# Shaping a nanobody against a Clostridium y4mF-family regulator

The surface this nanobody covers is made of short stretches of helix and their adjoining loops, with charged and nonpolar side chains lying close together. It belongs to the target, a y4mF-family transcriptional regulator from Clostridium.

Target sequence, which may be a single domain: MIQKARFNKKLTQKELGKLLGVNQSYISKIENRKTKSLSVNKILVLSSILELDPIEVFKFIAGL

Starting nanobody (VHH): QVQLVESGGGLVQAGGSLRLSCAASGFTSNIIRSYWYRQAPGKEREWVAAISLEDGSTRYADSVKGRFTISRDNAKNTVYLQMNSLKPEDTAVYYCNVWELVSSYRIASYWGQGTQVTVSA

The two are predicted to dock like this:
């Protein structure tokens, strides 16, 4: 979900990290579902960047 | 009112060059990324090039690497696509796409109406 959307926007993990205010490794953790902690504000920004439904992004990150 | 005006398209022979422009106006905040896309008749829109306005980094589709160059004139708020060694398969409508950082929570995306590029054999 997240990785495919990032590729569709032609963003590297580093570039997406800059936009989200996190480093590249944290983007990797998000995409590989290795973290379940992301603030509501960052979920909204991430969803805006990737043009995804914020509810679906929340579900992805939370493992639902 | 946000406006994107593409120009520079036209008819050119294979091997020729064109320079496309995308002039942006009416933005109230920072433009942070710009893209060029193209769409040939009967095909899906495909990505061509991207530029990050924060650090100037550029990326290109494999089909155009070494032939096309994306650039920006910050003073004119304009993004360019220099297209060299044009091939008939480059024939398409070319669109610019611009991202504006509207707030700390939202990035807005705007599209131009497109400019036709036709490359004859």
């Amino acid at each position: 979900m997240i990785q495919k959307a990032r590729f569709n926007k032609k963003l590297t993990q580093k570039e997406l990290g800059k936009l989200l205010g996190v480093n590249q490794s944290y983007i990797s953790k998000i995409e590989n579902r290795k973290t379940k902690s992301l603030s509501v504000n960052k979920i909204l920004v991430l969803s805006s960047i990737l043009e995804l439904d914020p509810i679906e992004v929340f579900k992805f990150i939370a493992g639902l | 009112q946000v406006q994107l005006v593409e120009s520079g398209g036209g008819l050119v022979q294979a091997g020729g060059s064109l320079r496309l422009s995308c002039a942006a106006s009416g933005f109230t905040s920072n433009i942070i990324r710009s893209y060029w896309y193209r769409q040939a008749p009967g095909k899906e829109r495909e990505w061509v090039a991207a530029i990050s306005l924060e650090d100037g980094s550029t990326r290109y589709a494999d089909s155009v690497k070494g032939r096309f160059t994306i650039s920006r004139d910050n003073a004119k708020n304009t993004v360019y696509l220099q297209m060299n060694s044009l091939k008939p398969e480059d024939t398409a409508v070319y669109y610019c796409n611009v991202w504006e950082l509207v707030s700390s929570y939202r990035i807005a995306s705007y599209w131009g109406q497109g400019t036709q590029v036709t490359v004859s054999a």

Numbering runs sequentially along each chain and follows no antibody scheme. The binder starts with all three of its binding loops, CDR1, CDR2 and CDR3, on the target, and each variant is made from the running best and compared with it. The structures and the shifts in binding all come from computation, not from measurement.

## 1. Tyr105 to Phe

Mutating Tyr105 to Phe in CDR3 gives a variant that ties with the starting design in silico. Either ring only grazes target Asn41, Leu44, Val45 and Ser48, so the hydroxyl seems dispensable. A salt bridge appears between binder Glu54 and target Lys18 without net benefit, and Tyr105 stays.

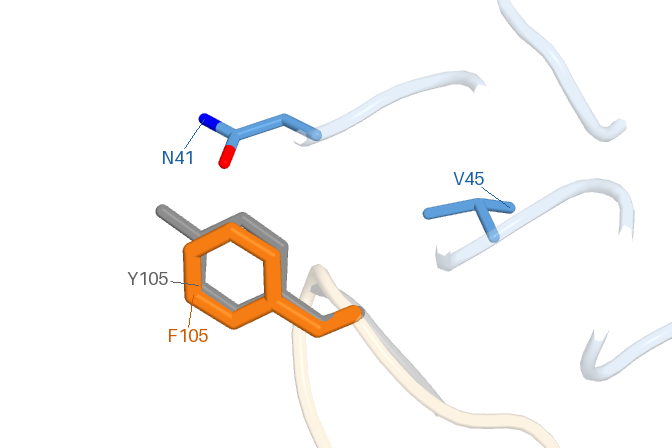
Binder Tyr105 (gray) to Phe (orange), with target Asn41 and Val45 in blue. These views use one predicted model apiece and draw its polar contacts as dashes; the text goes by what most predictions agree on, which may be fewer bonds.

## 2. Tyr35 to Leu

With Tyr35 changed to Leu in CDR1, the variant matches the running best in silico. Tyrosine hydrogen-bonds to the backbone of target Lys9, a residue that leucine only brushes. Binder Arg33 picks up a bond to that backbone, which may compensate. The mutation is not kept.

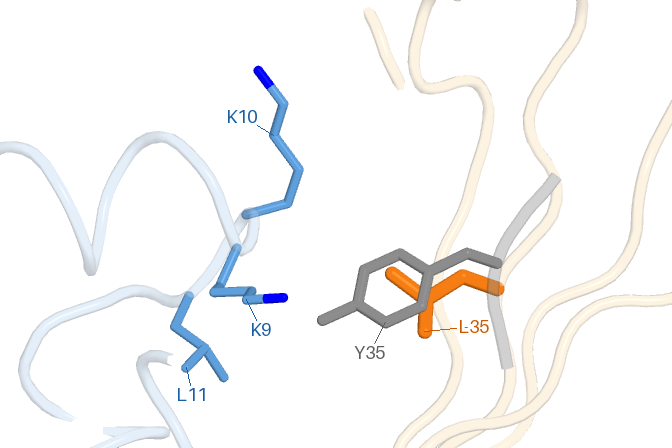
Tyr35 to Leu, with target Lys9, Lys10 and Leu11.

## 3. Ser109 to Asn

Ser109 to Asn, in CDR3, leaves computed performance about the same. Serine hardly reaches target Glu51, while the longer asparagine hydrogen-bonds to it. Such a bond may merely replace bonds to water, bringing little net gain. Ser109 remains.

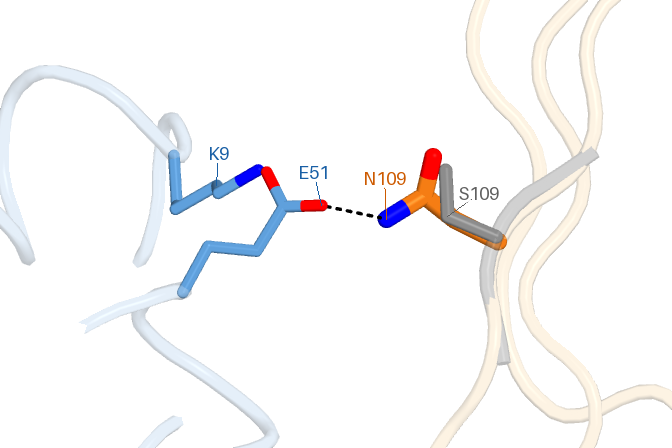
Ser109 to Asn, with target Lys9 and Glu51.

## 4. Ile107 to Val

The CDR3 mutation Ile107 to Val outperforms the running best in silico and is carried forward. Both residues hydrogen-bond through their backbone to target Ser48 and rest against target Ile49, so the contacts do not explain the gain. Valine, also branched and nonpolar but one carbon smaller, may simply fit more easily.

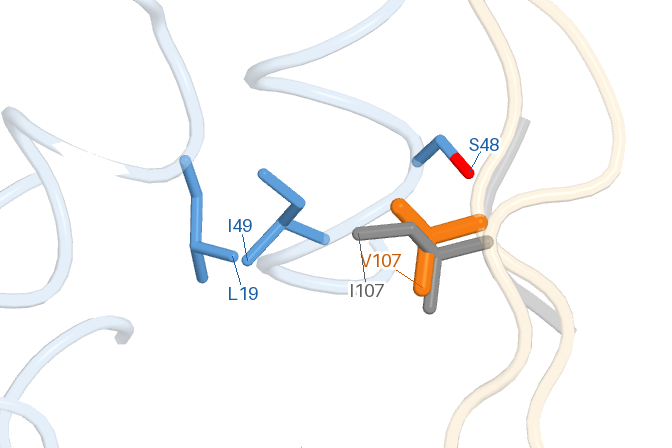
Ile107 to Val, with target Leu19, Ser48 and Ile49.

## 5. Tyr35 to Arg

Changing Tyr35 to Arg makes the design underperform badly in silico. In the running best, tyrosine bonds to the backbone of target Lys9 and lies against both Lys9 and Lys10. With arginine, no reliable complex is predicted, plausibly because its positive charge is unwelcome beside those lysines. The variant is dropped.

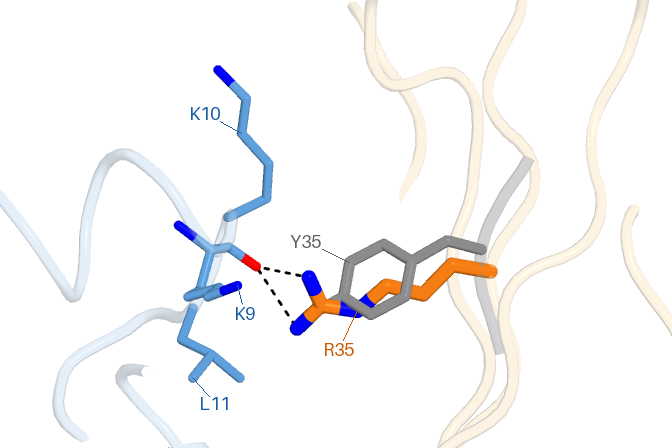
Tyr35 to Arg, with target Lys9, Lys10 and Leu11.

## 6. Val107 to Tyr

Val107 to Tyr underperforms in silico, so valine stays. Valine sits against target Ile49 with its backbone bonded to target Ser48, whereas the tyrosine variant cannot be placed with confidence. A large aromatic ring is probably too bulky where the binder's backbone runs so near the target helix.

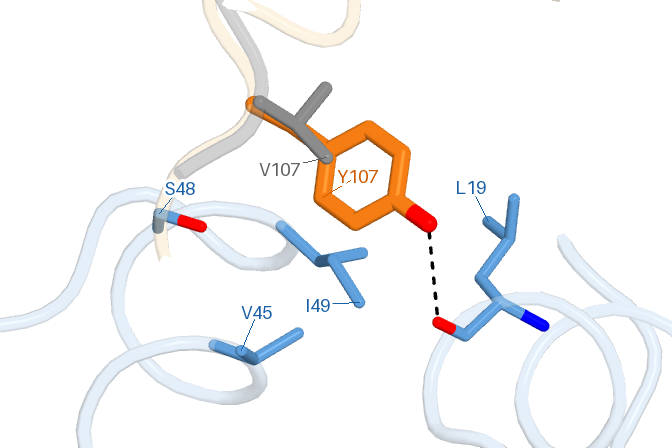
Val107 to Tyr, with target Leu19, Val45, Ser48 and Ile49.

## 7. Tyr35 to His

Changing Tyr35 to His yields a variant that outperforms the running best in silico and replaces it. Histidine gives up tyrosine's bond to the backbone of target Lys9 and only skims Lys9 and Lys10. Meanwhile binder Arg59 settles against target Glu15, and binder Arg33 loses its bond to the backbone of target Lys10. The smaller ring may let its neighbours rearrange, though these contacts do not clearly account for the gain.

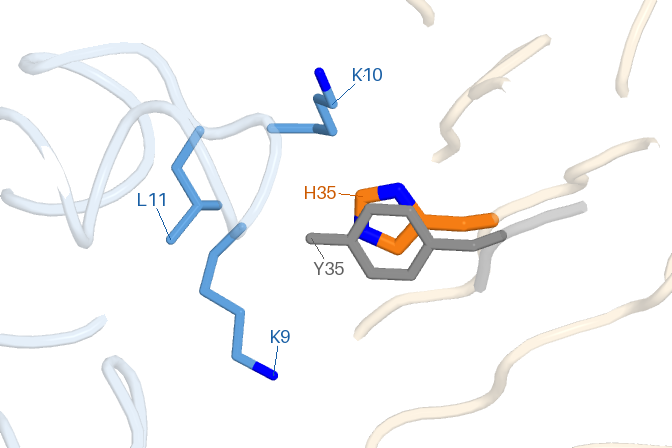
Tyr35 to His, with target Lys9, Lys10 and Leu11.

## 8. Val107 to Ala

Val107 to Ala underperforms by a wide margin in silico and is discarded. Alanine could in principle keep the backbone bond to target Ser48, yet no dependable binding arrangement emerges. Its lone methyl group is likely too small to replace valine's packing against target Ile49.

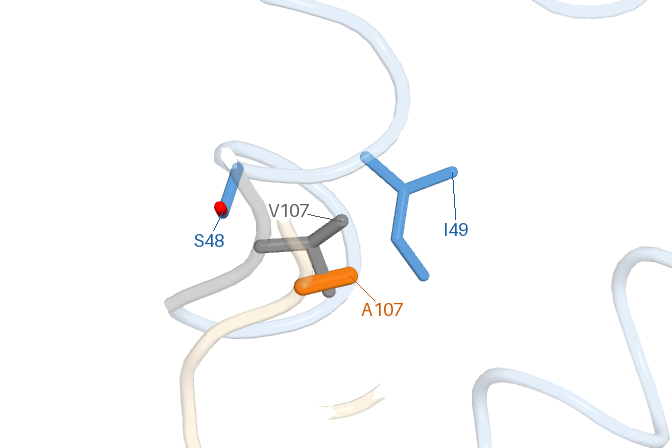
Val107 to Ala, with target Ser48 and Ile49.

## 9. Trp99 to Tyr

In CDR3, Trp99 to Tyr underperforms severely in silico. Tryptophan spreads over target Leu11, Leu19 and Ile49, while the tyrosine variant has no convincing modelled complex. A smaller ring tipped with a hydroxyl probably cannot cover this nonpolar patch. Trp99 is retained.

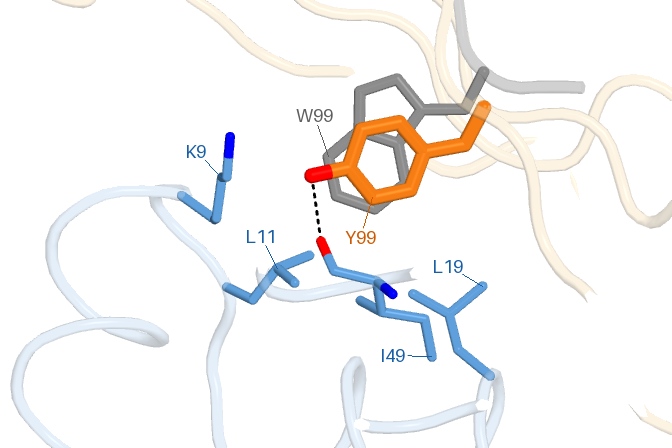
Trp99 to Tyr, with target Lys9, Leu11, Leu19 and Ile49.

## 10. Arg59 to Lys

The CDR2 mutation Arg59 to Lys greatly underperforms in silico and is set aside. On the target, arginine hydrogen-bonds to the Lys10 backbone, lies against Thr12 and Glu15, and forms a salt bridge with Glu15. Lysine keeps the charge, but the binder's placement becomes uncertain. This suggests a need for arginine's flat guanidinium group, which can donate hydrogen bonds to separate partners at once.

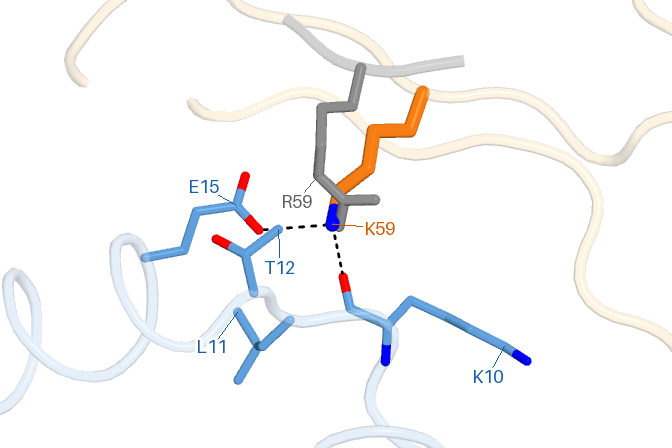
Arg59 to Lys, with target Lys10, Leu11, Thr12 and Glu15.

## 11. Arg59 to His

With Arg59 changed to His, the design underperforms heavily in silico. No trustworthy complex is predicted. Histidine is shorter and mostly uncharged, so it presumably cannot link the target's Lys10 backbone and Glu15 as arginine does. Arg59 stays.

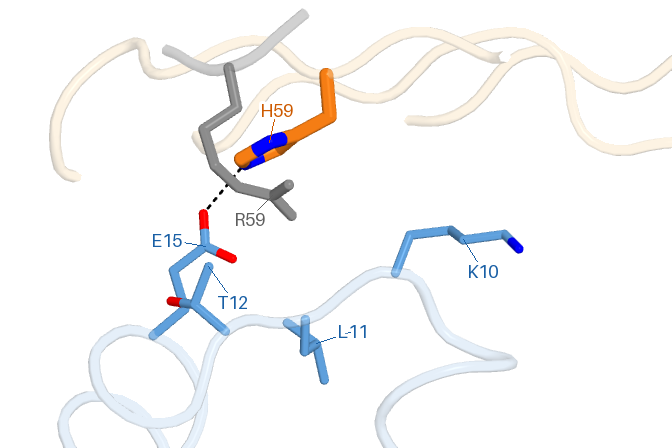
Arg59 to His, with target Lys10, Leu11, Thr12 and Glu15.

## 12. Arg106 to Lys

Arg106 to Lys, in CDR3, performs on a par with the running best in silico and is not adopted. Both residues make only glancing contact with target Ser48. The swap that is so costly at binder position 59 is harmless here, probably because this side chain does little at the interface.

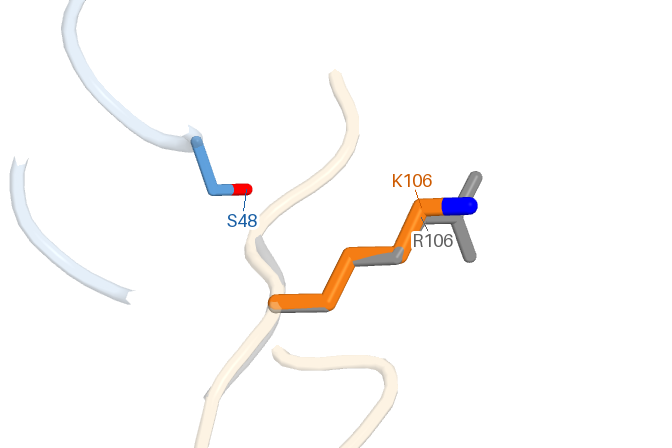
Arg106 to Lys, with target Ser48.

## 13. Asp55 to Gly

Mutating Asp55 to Gly in CDR2 gives a variant that underperforms in silico. Aspartate forms a salt bridge with target Lys18, whereas glycine makes no lasting contact and may also loosen the loop. Binder Arg33 regains its bond to the backbone of target Lys10, apparently too little to compensate. Asp55 is kept.

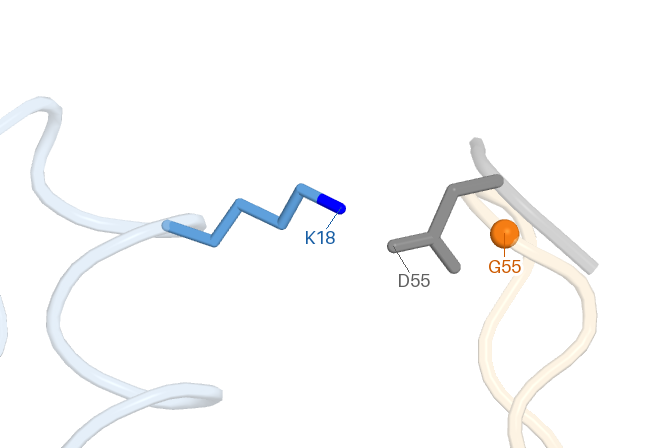
Asp55 to Gly, with target Lys18.

## 14. Val107 to Glu

Val107 to Glu sharply underperforms the running best in silico. Valine's contacts with target Ser48 and Ile49 give way to a poorly defined complex. Pressing a carboxylate against isoleucine would strip away its water without supplying a partner charge, a likely reason for the loss. Valine remains.

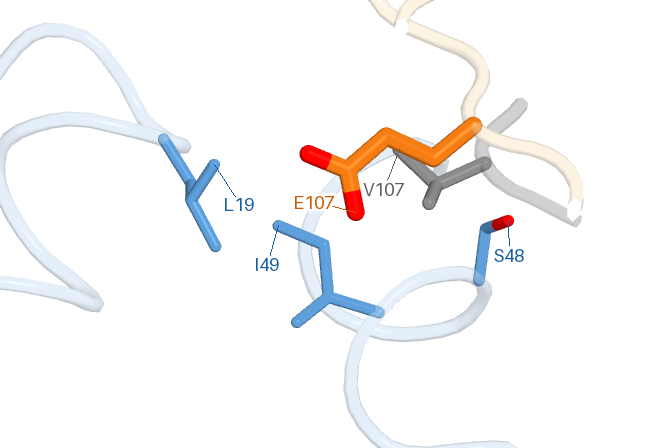
Val107 to Glu, with target Leu19, Ser48 and Ile49.

## 15. Tyr105 to Phe

Tyr105 to Phe, now in a binder carrying His35 and Val107, comes out level in silico. Here tyrosine leans on target Leu44, while phenylalanine only brushes target Asn41, Leu44, Val45 and Ser48. That closer packing seems to be worth little, and the running best is unchanged.

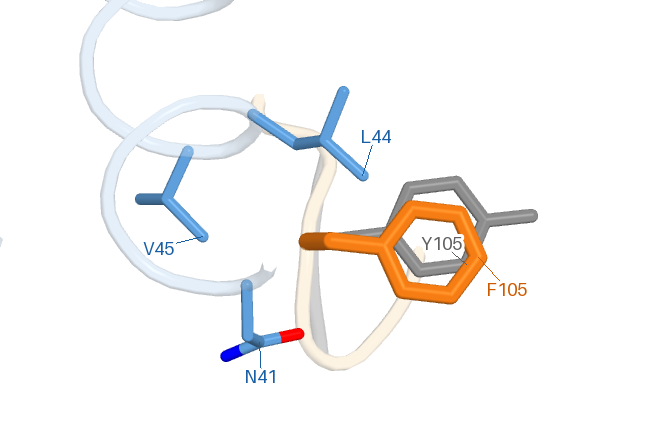
Tyr105 to Phe, with target Asn41, Leu44 and Val45.

## 16. Val107 to Thr

Changing Val107 to Thr causes the design to underperform drastically in silico, and valine is retained. Threonine has nearly valine's shape, with a hydroxyl in place of one methyl, yet the binder finds no well-defined position. The contact with target Ile49 thus appears to need nonpolar character as well as a suitable size.

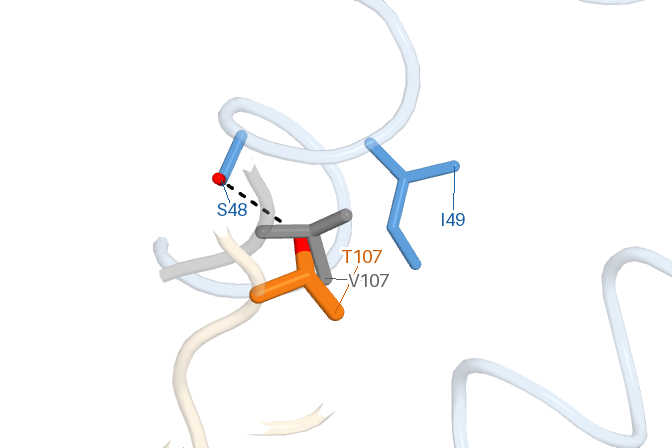
Val107 to Thr, with target Ser48 and Ile49.

## 17. Ser52 to Asp

In CDR2, Ser52 to Asp outperforms by a wide margin in silico, and this variant becomes the running best. Serine has no stable contact with the target, but aspartate lies against target Lys18 and forms a salt bridge with it. More negative charge near binder Glu54 and Asp55 plausibly suits this lysine. Elsewhere, binder Tyr105 gains a backbone-to-backbone hydrogen bond with target Val45, which may also help, while binder Arg59 loses its packing against target Glu15.

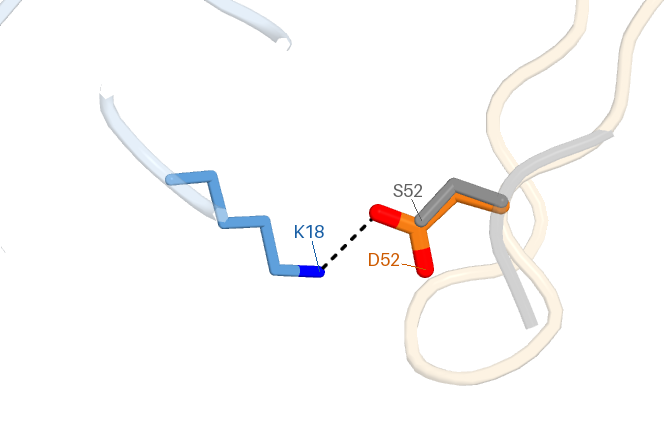
Ser52 to Asp, with target Lys18.

## 18. His35 to Arg

His35 to Arg strongly underperforms in silico, so histidine stays. In the running best, histidine rests against target Lys10. Arginine instead bonds to the backbone of target Lys9, and binder Arg59 regains its packing against target Glu15. However, binder Arg33, Tyr37 and Trp99 lose their packing against target Glu15, Lys10 and Lys9, respectively. A long, positive side chain here seems to disturb more than its hydrogen bond repays.

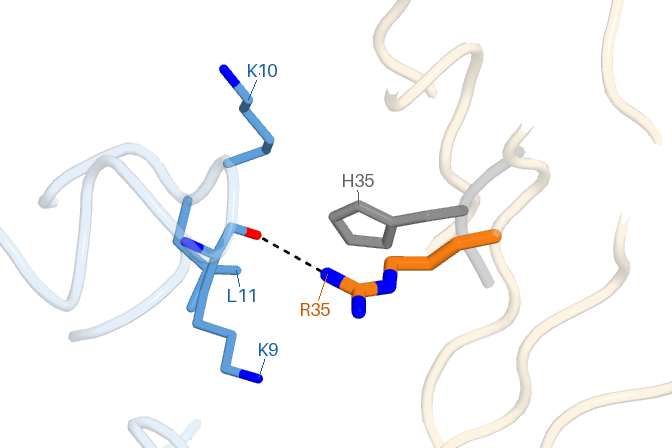
His35 to Arg, with target Lys9, Lys10 and Leu11.

## What this target wants from a binder

The overall best design is variant 17, which combines Tyr35 to His, Ser52 to Asp and Ile107 to Val. It far outperforms the starting nanobody in silico, and its interface is predicted with confidence.

Final sequence: QVQLVESGGGLVQAGGSLRLSCAASGFTSNIIRSHWYRQAPGKEREWVAAIDLEDGSTRYADSVKGRFTISRDNAKNTVYLQMNSLKPEDTAVYYCNVWELVSSYRVASYWGQGTQVTVSA

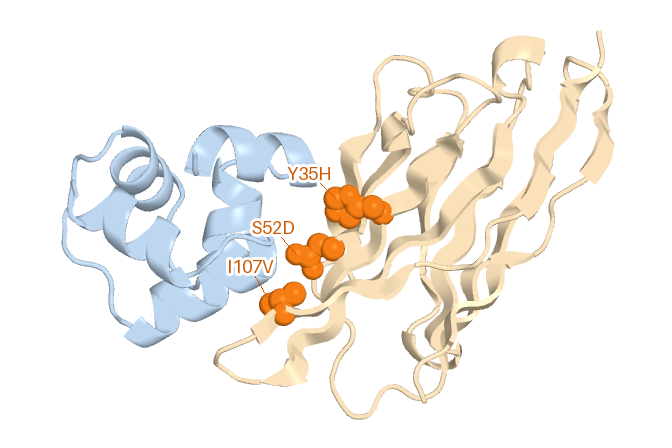
The final complex, with the target pale blue, the binder pale orange and the mutated side chains His35, Asp52 and Val107 as orange spheres.

On the target's nonpolar patch, the predictions favor a broad tryptophan at binder position 99, covering target Leu11, Leu19 and Ile49, and a compact valine at 107, against target Ile49. Isoleucine serves less well at 107, and tiny, aromatic, polar or charged replacements are best avoided.

On the charged surface, they favor aspartates at binder positions 52 and 55, which join Glu54 around target Lys18. Target Glu15 pairs with binder Arg33 and Arg59, and neither lysine nor histidine can stand in at 59. At binder position 35, beside target Lys9 and Lys10, histidine is preferred, tyrosine and leucine are tolerated, and arginine is strongly disfavored.

Binder Tyr37 and Trp47 also rest against target Lys10, though their importance, like that of Arg33, is untested. The swaps tried at binder positions 105, 106 and 109 make little difference to predicted binding, even when one adds a hydrogen bond.